The target is a DCL family protein from Massilia polaris, possibly a single domain of it, and the site poses a problem of mixed chemistry. Hydrophobic side chains lie among lysines and arginines, and much of the surface is loop, with exposed backbone groups. A binder has to cover the greasy parts without stranding the polar ones.

Target sequence: MQNYKIMTRAIELNNGRFWRTFGEVAKHFSDMLSRYSPGDEVTDSKDHEDLCALLSRYDSILDRDRPSKIGCGIKYFTKEHNTDFSWSSTGFWVHRNDGSSCDFSLKKALGPLPEK

Starting design, a helical minibinder of 82 residues: SVAEIERIAKETVREVLSPGATGAEMLERALRKIKERYPVTPYTLYHFSFYVLVFLDDAGHFNFEKAEEEADEVFERVAAEL

Backbone model:
């Protein structure tokens, strides 16, 4: 049987960043988020690269009939308040080359990959 | 589909929220409700487990950064019954 682990699994992103457990990678992105205030652009180039890699991972998880988070291409990220008060409060938003934007969940981006 | 798994996980979390329960207890309750209501495999139950934890963490009842082994133990216990 496959040994499925929710929390004690390693995560590697396509930029080569690696963490031994989900808790470690969740902390990495939570700490990143804490360094910005709502309304800020993500100006640190290493943070930008990590977020690009994370968003690529998220697009690999999404159902194929859903719009990709990357869309036409990533221009920059911001930190914003989530106005839907019920489940989350702040997060990163991707701003695309065509001027569109959307939020994405750091936690969901780290979810289980589909089996090949 | 991921969208259906997310929807079901969110609805099930809402049903199991309890002021006196730990995050692990609510995870177990949610997984058992899902197992009773849907045909699940270890693979699909694993995906449900992740999204249940996301929604529990969003609701302030779980901490992804700290409770690493407890959630895995709950999943393994429920999955062993399949």
């Amino acid at each position: 049987m496959q040994n499925y682990k929710i929390m004690t699994r390693a995560i590697e992103l396509n930029n080569g960043r690696f963490w031994r457990t989900f808790g470690e990678v969740a902390k990495h992105f939570s700490d990143m988020l804490s360094r910005y205030s709502p309304g800020d652009e993500v100006t640190d180039s290493k943070d930008h690269e990590d977020l690009c890699a994370l968003l690529s991972r998220y697009d690999s998880i999404l159902d194929r009939d859903r719009p990709s988070k990357i869309g036409c291409g990533i221009k920059y990220f911001t930190k914003e308040h989530n106005t839907d008060f019920s489940w989350s409060s702040t997060g990163f938003w991707v701003h695309r080359n065509d001027g569109s934007s959307c939020d994405f969940s750091l936690k969901k981006a780290l979810g289980p990959l589909p089996e090949k | 589909s991921v969208a259906e798994i997310e929807r079901i996980a969110k609805e099930t979390v809402r049903e199991v929220l309890s002021p006196g329960a730990t995050g692990a207890e609510m995870l177990e309750r949610a997984l058992r409700k899902i197992k009773e209501r849907y045909p699940v495999t270890p693979y699909t139950l694993y995906h449900f487990s992740f999204y249940v934890l996301v929604f529990l963490d969003d609701a302030g009842h779980f901490n992804f950064e700290k409770a690493e082994e407890e959630a895995d133990e709950v999943f393994e216990r429920v999955a062993a019954e399949l």

All structures and binding effects described here come from computation, and none is measured. At the start, binder helix 3 lies across the target's Y4–R9 and K107–E115 stretches. Helix 4 also meets the first stretch, the loop between these helices reaches toward F22 and K27, and helix 1 touches D63, R66 and K108. Each mutant is built on the incumbent, the best design so far, and compared with it. Substitutions always refer to the binder.

## Mutant 1

In the L53→K/E76→I mutant, predicted binding is far weaker than in the starting design. Binder L53, on helix 3, rests against target I6, a contact the lysine gives up. On helix 4, isoleucine touches target Y4 but cannot replace the glutamate's salt bridge to K5. Either mismatch, charge facing grease or grease facing charge, could explain the loss.

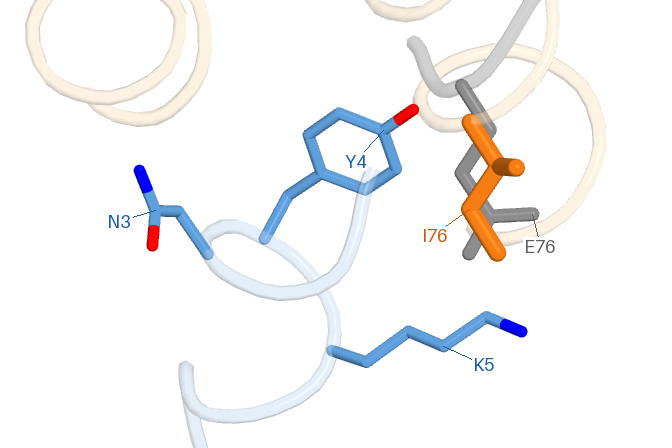
E76→I near target Y4 and K5, with the old side chain gray, the new one orange and target residues blue. Dashes in these pictures mark polar contacts in a single prediction; the description keeps to bonds found in a majority of the models.

## Mutant 2

The next change is F50→D/D57→Y, and the predicted verdict is strongly destabilizing for binding. Binder F50, midway along helix 3, nestles among target F22, K107, K108 and L110–P112, while D57 pairs with K107. The mutant cannot be placed on the target with confidence, so its contacts are unknown. A carboxylate is presumably a poor stand-in for a packed ring.

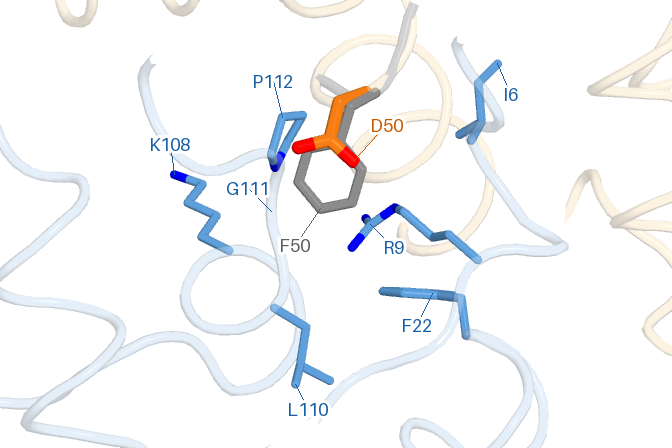
F50→D laid onto the earlier design's pose, among target F22, K108, L110, G111 and P112.

## Mutant 3

What A59→H/A67→G/A71→I does to predicted binding is improve it. On helix 4, alanine 71 only grazes target I6 and M7, whereas isoleucine settles against both. H59 has no steady partner, and G67, in the loop, stays marginal. The added hydrophobic contact is the likeliest cause, though it is not tested alone. All three substitutions enter the incumbent.

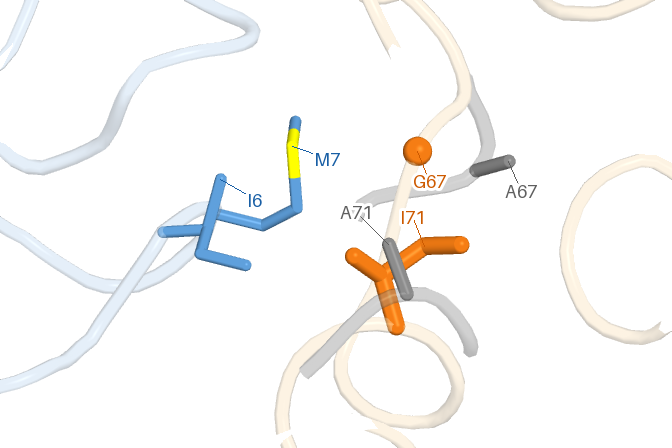
A71→I and A67→G beside target I6 and M7.

## Mutant 4

Consider Y46→E/V54→Q/I71→M, which is predicted to worsen binding sharply. Binder Y46, on helix 3, lies against target Y4, K5, I6 and P112 and hydrogen-bonds to R9 and the K5 backbone. Glutamate forms a salt bridge with R9 but otherwise keeps only P112. Q54 loosens from target K108, and M71 from I6 and M7. The new charge pair apparently cannot repay so much lost packing.

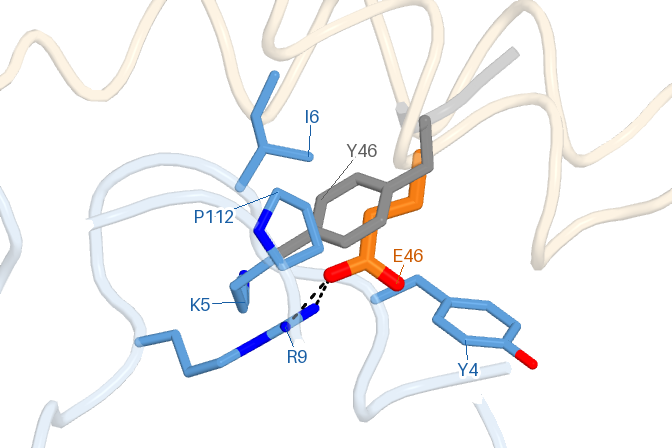
Y46→E among target Y4, K5, I6, R9 and P112.

## Mutant 5

With Y43→R/F62→Y/D72→E, the modelled association is weaker than the incumbent's. R43, early in helix 3, gains a salt bridge to target E115, while loop residue 62 slips from M7. On helix 4, D72 hydrogen-bonds to the target backbone at I6, M7 and T8 and to the T8 side chain. Glutamate loses the bonds to T8, which suggests that its extra carbon spoils the fit.

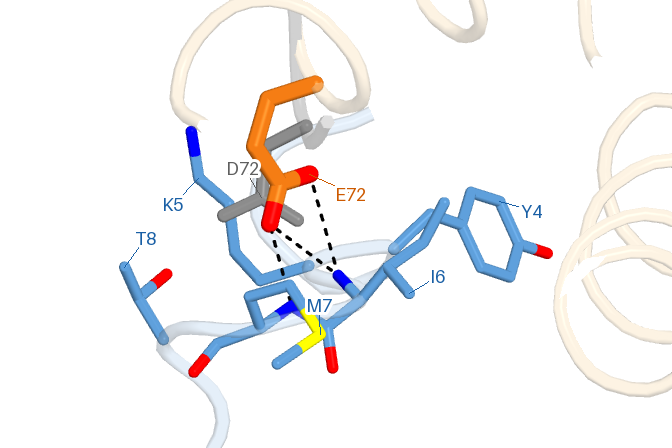
D72→E alongside target K5, I6, M7 and T8.

## Mutant 6

For Y46→I/E68→L, the computed verdict is a large loss of affinity. Isoleucine still touches target Y4 and P112 but lets go of K5 and I6 and forms none of the tyrosine's hydrogen bonds. Loop residue 68 merely brushes target M7 in either form, so position 46 is the likelier cause. Hydrophobicity alone seems insufficient there.

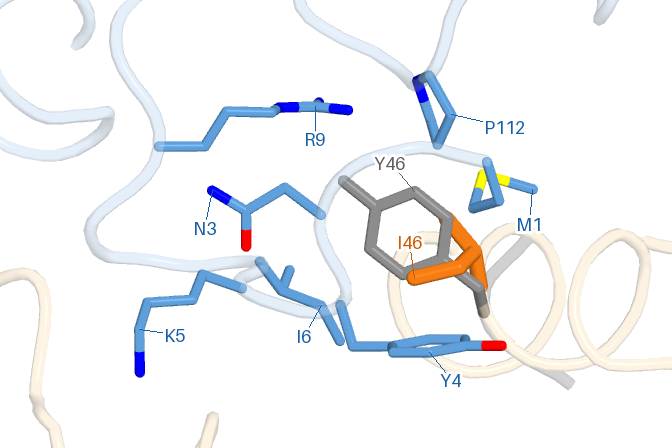
Y46→I among target Y4, K5, I6, R9 and P112.

## Mutant 7

The expected effect of Y43→R/E65→K is to reduce binding. Arginine again pairs with target E115, trading the tyrosine's bond to the E115 backbone for one to the L113 backbone. In the binder's loop, K65 loses the hydrogen bond to target S30 and sits against K27, where like charges may repel. Neither mutant carrying R43 comes out ahead, despite its salt bridge.

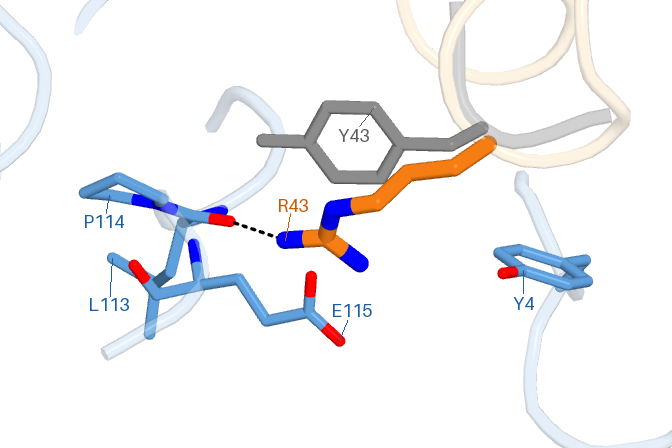
Y43→R near target Y4, L113, P114 and E115.

## Mutant 8

Take D58→E/F64→V, which strengthens predicted binding. The smaller valine in the loop keeps target F22 and K107 while releasing M7, and residue 58 on helix 3 stays peripheral. Elsewhere on that helix, S49, V54 and F55 gain contact with target I6, K107 and K108 respectively, although F50 leaves K107. Less bulk may let the helix seat better. The incumbent takes on both substitutions.

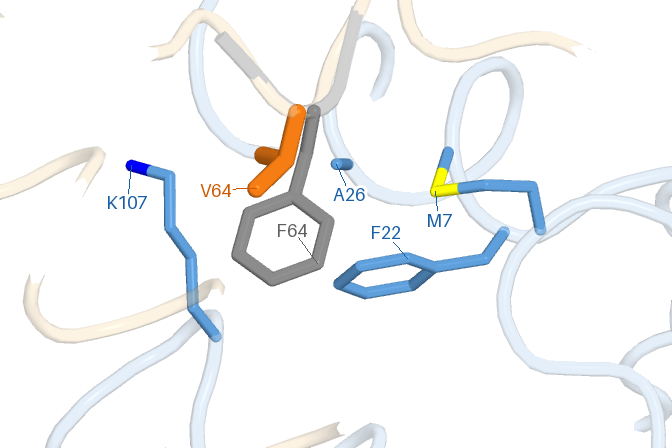
F64→V near target M7, F22, A26 and K107.

## Mutant 9

In the F50→L/D57→H/D72→I mutant, binding is predicted to be much weaker than in the incumbent. No reliable pose emerges, so only the old contacts can guide us. The substitutions remove the ring beside target F22, the acid paired with K107 and the carboxylate holding the I6–T8 backbone. Their separate costs cannot be told apart.

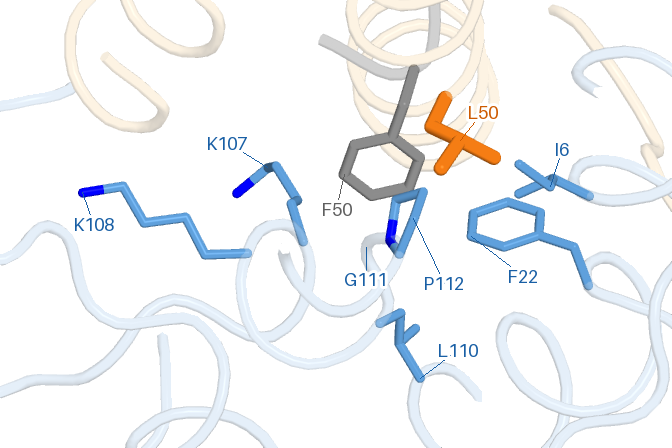
F50→L with target F22, K108, L110, G111 and P112.

## Mutant 10

Here the change is L27→V/E65→A/E68→P, and the model judges it destabilizing for binding. A65 still touches target K27 but loses A26 and the hydrogen bond to S30. Binder residue 27, on helix 2, and residue 68 hardly meet the target to begin with. The lost glutamate is a plausible cause, though proline may also constrain the loop.

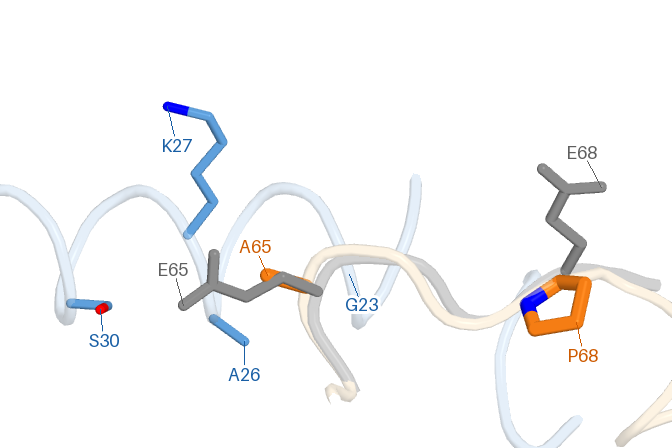
E65→A and E68→P near target A26, K27 and S30.

## Mutant 11

What S49→G/F50→L does to modelled binding is reduce it greatly. Leucine retains target F22 and G111 but no longer reaches K108, L110 or P112, so it appears too small for the space the ring fills. Glycine largely withdraws from target I6 and may loosen helix 3, and binder Y43 also loses contacts.

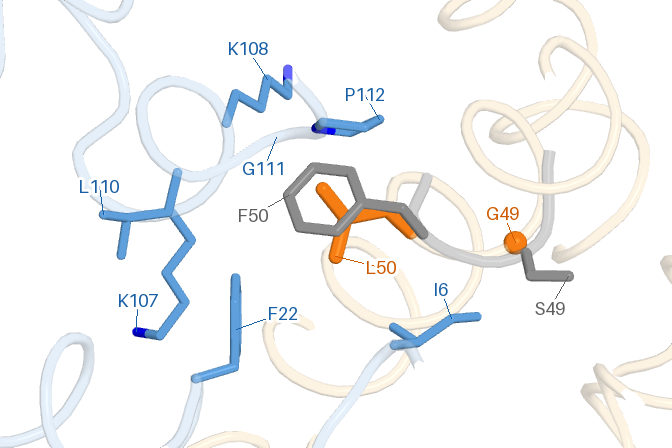
F50→L and S49→G among target I6, F22, K108, L110, G111 and P112.

## Mutant 12

Consider Y46→F/D57→T, a conservative-looking pair that lowers predicted affinity steeply. Phenylalanine preserves the tyrosine's packing but lacks the hydroxyl that bonds to the target's K5 backbone. Threonine still touches target K107 but forms no salt bridge. With the packing intact, the missing polar interactions probably explain the drop, in unknown shares.

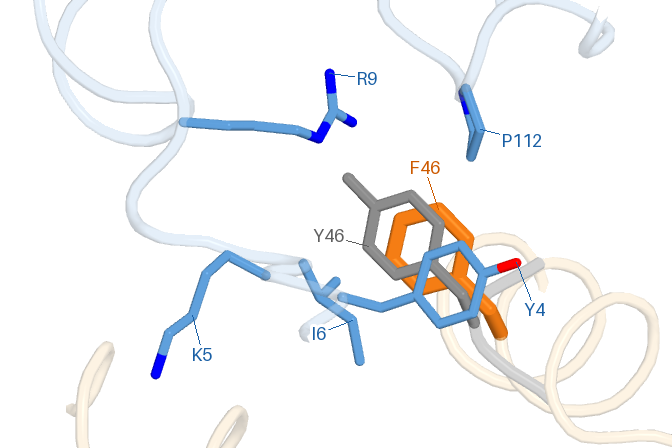
Y46→F among target Y4, K5, I6, R9 and P112.

## Mutant 13

With P42→M/E65→K/E69→N, the computed hold on the target is weaker than the incumbent's. M42 touches target Y4 as the proline does, though binder Y43 loses that contact, and N69 remains marginal. This time K65 keeps the bond to target S30, so losing that bond cannot be the whole story at position 65. Removing an acid beside target K27 fits all the mutants tried there.

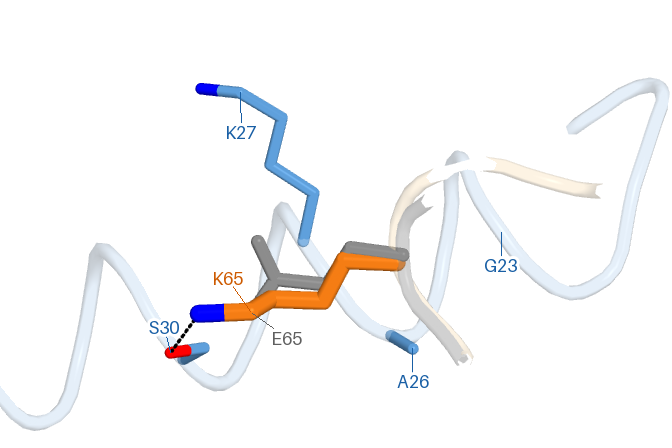
E65→K near target A26, K27 and S30.

## Mutant 14

For Y46→A/E69→D, the predicted verdict is a loss of affinity. Alanine keeps only target Y4, and binder L53 loses I6, while residue 69 on helix 4 has little contact either way. Surprisingly, the drop is milder than with the larger replacements at position 46. The contacts do not explain this, and the accompanying substitutions differ.

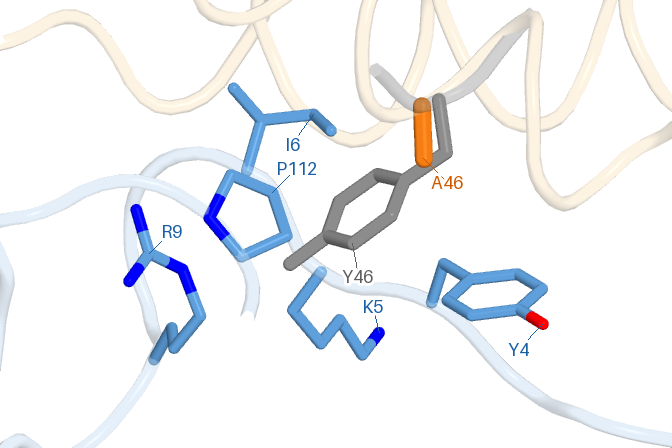
Y46→A among target Y4, K5, I6, R9 and P112.

## Mutant 15

The expected effect of E4→R/E76→D is to improve binding. Binder residue 4, on helix 1, has no steady target contact before or after, and the shorter D76 keeps the salt bridge to target K5. The contacts therefore offer no explanation for the gain. Both substitutions pass into the incumbent.

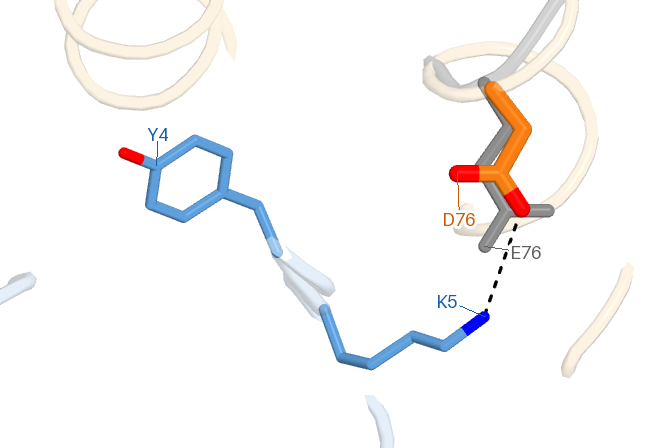
E76→D near target Y4 and K5.

## Mutant 16

Take Y46→D/F55→E, which weakens predicted binding severely. Aspartate bonds to the target's I6 backbone but abandons P112 and the tyrosine's hydrogen bonds. Further along helix 3, E55 loses the ring's contact with target K108 and forms no salt bridge in its place. Lysine's long hydrocarbon stem is a packing surface too, which may be why an opposite charge does not suffice.

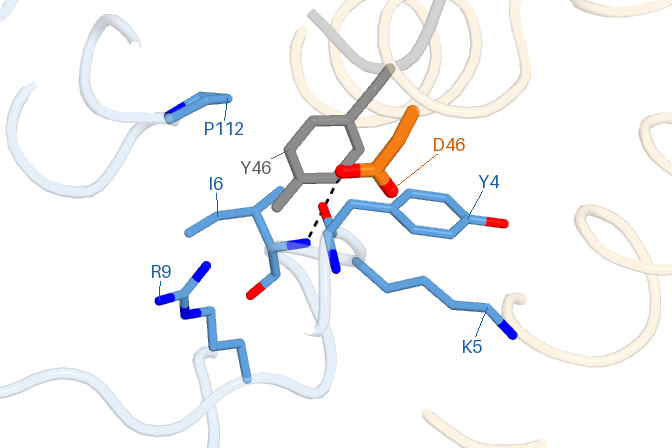
Y46→D among target Y4, K5, I6, R9 and P112.

## What the target wants

The best design is mutant 15, which carries E4→R/D58→E/A59→H/F64→V/A67→G/A71→I/E76→D. Its interface is modelled with confidence, and it is predicted to bind far better than the starting design.

Final sequence: SVARIERIAKETVREVLSPGATGAEMLERALRKIKERYPVTPYTLYHFSFYVLVFLDEHGHFNVEKGEEEIDEVFDRVAAEL

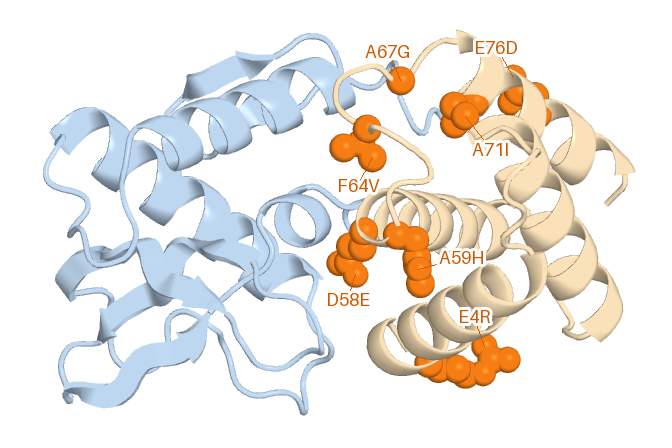
The whole final complex, with the target pale blue, the binder pale orange and the side chains that differ from the start as orange spheres.

Because substitutions come in groups, the lessons for single positions are inferences. The predictions favor two aromatic anchors on binder helix 3: tyrosine at 46, combining packing with hydrogen bonds to the target's K5 backbone and R9, and phenylalanine at 50, filling the space between target F22 and P112. Around them, they favor L53 and I71 against target I6, a compact V64 beside F22, V54 and F55 along the stems of K107 and K108, and Y43 between Y4 and E115.

The predictions also favor well-placed acids on the binder: D57 for target K107, E65 near K27 and S30, D76 for K5, and the short D72 for the I6–T8 backbone. They argue against shrinking the anchors, putting charges where hydrophobic side chains pack, removing those acids, or giving up a snug fit for a new salt bridge.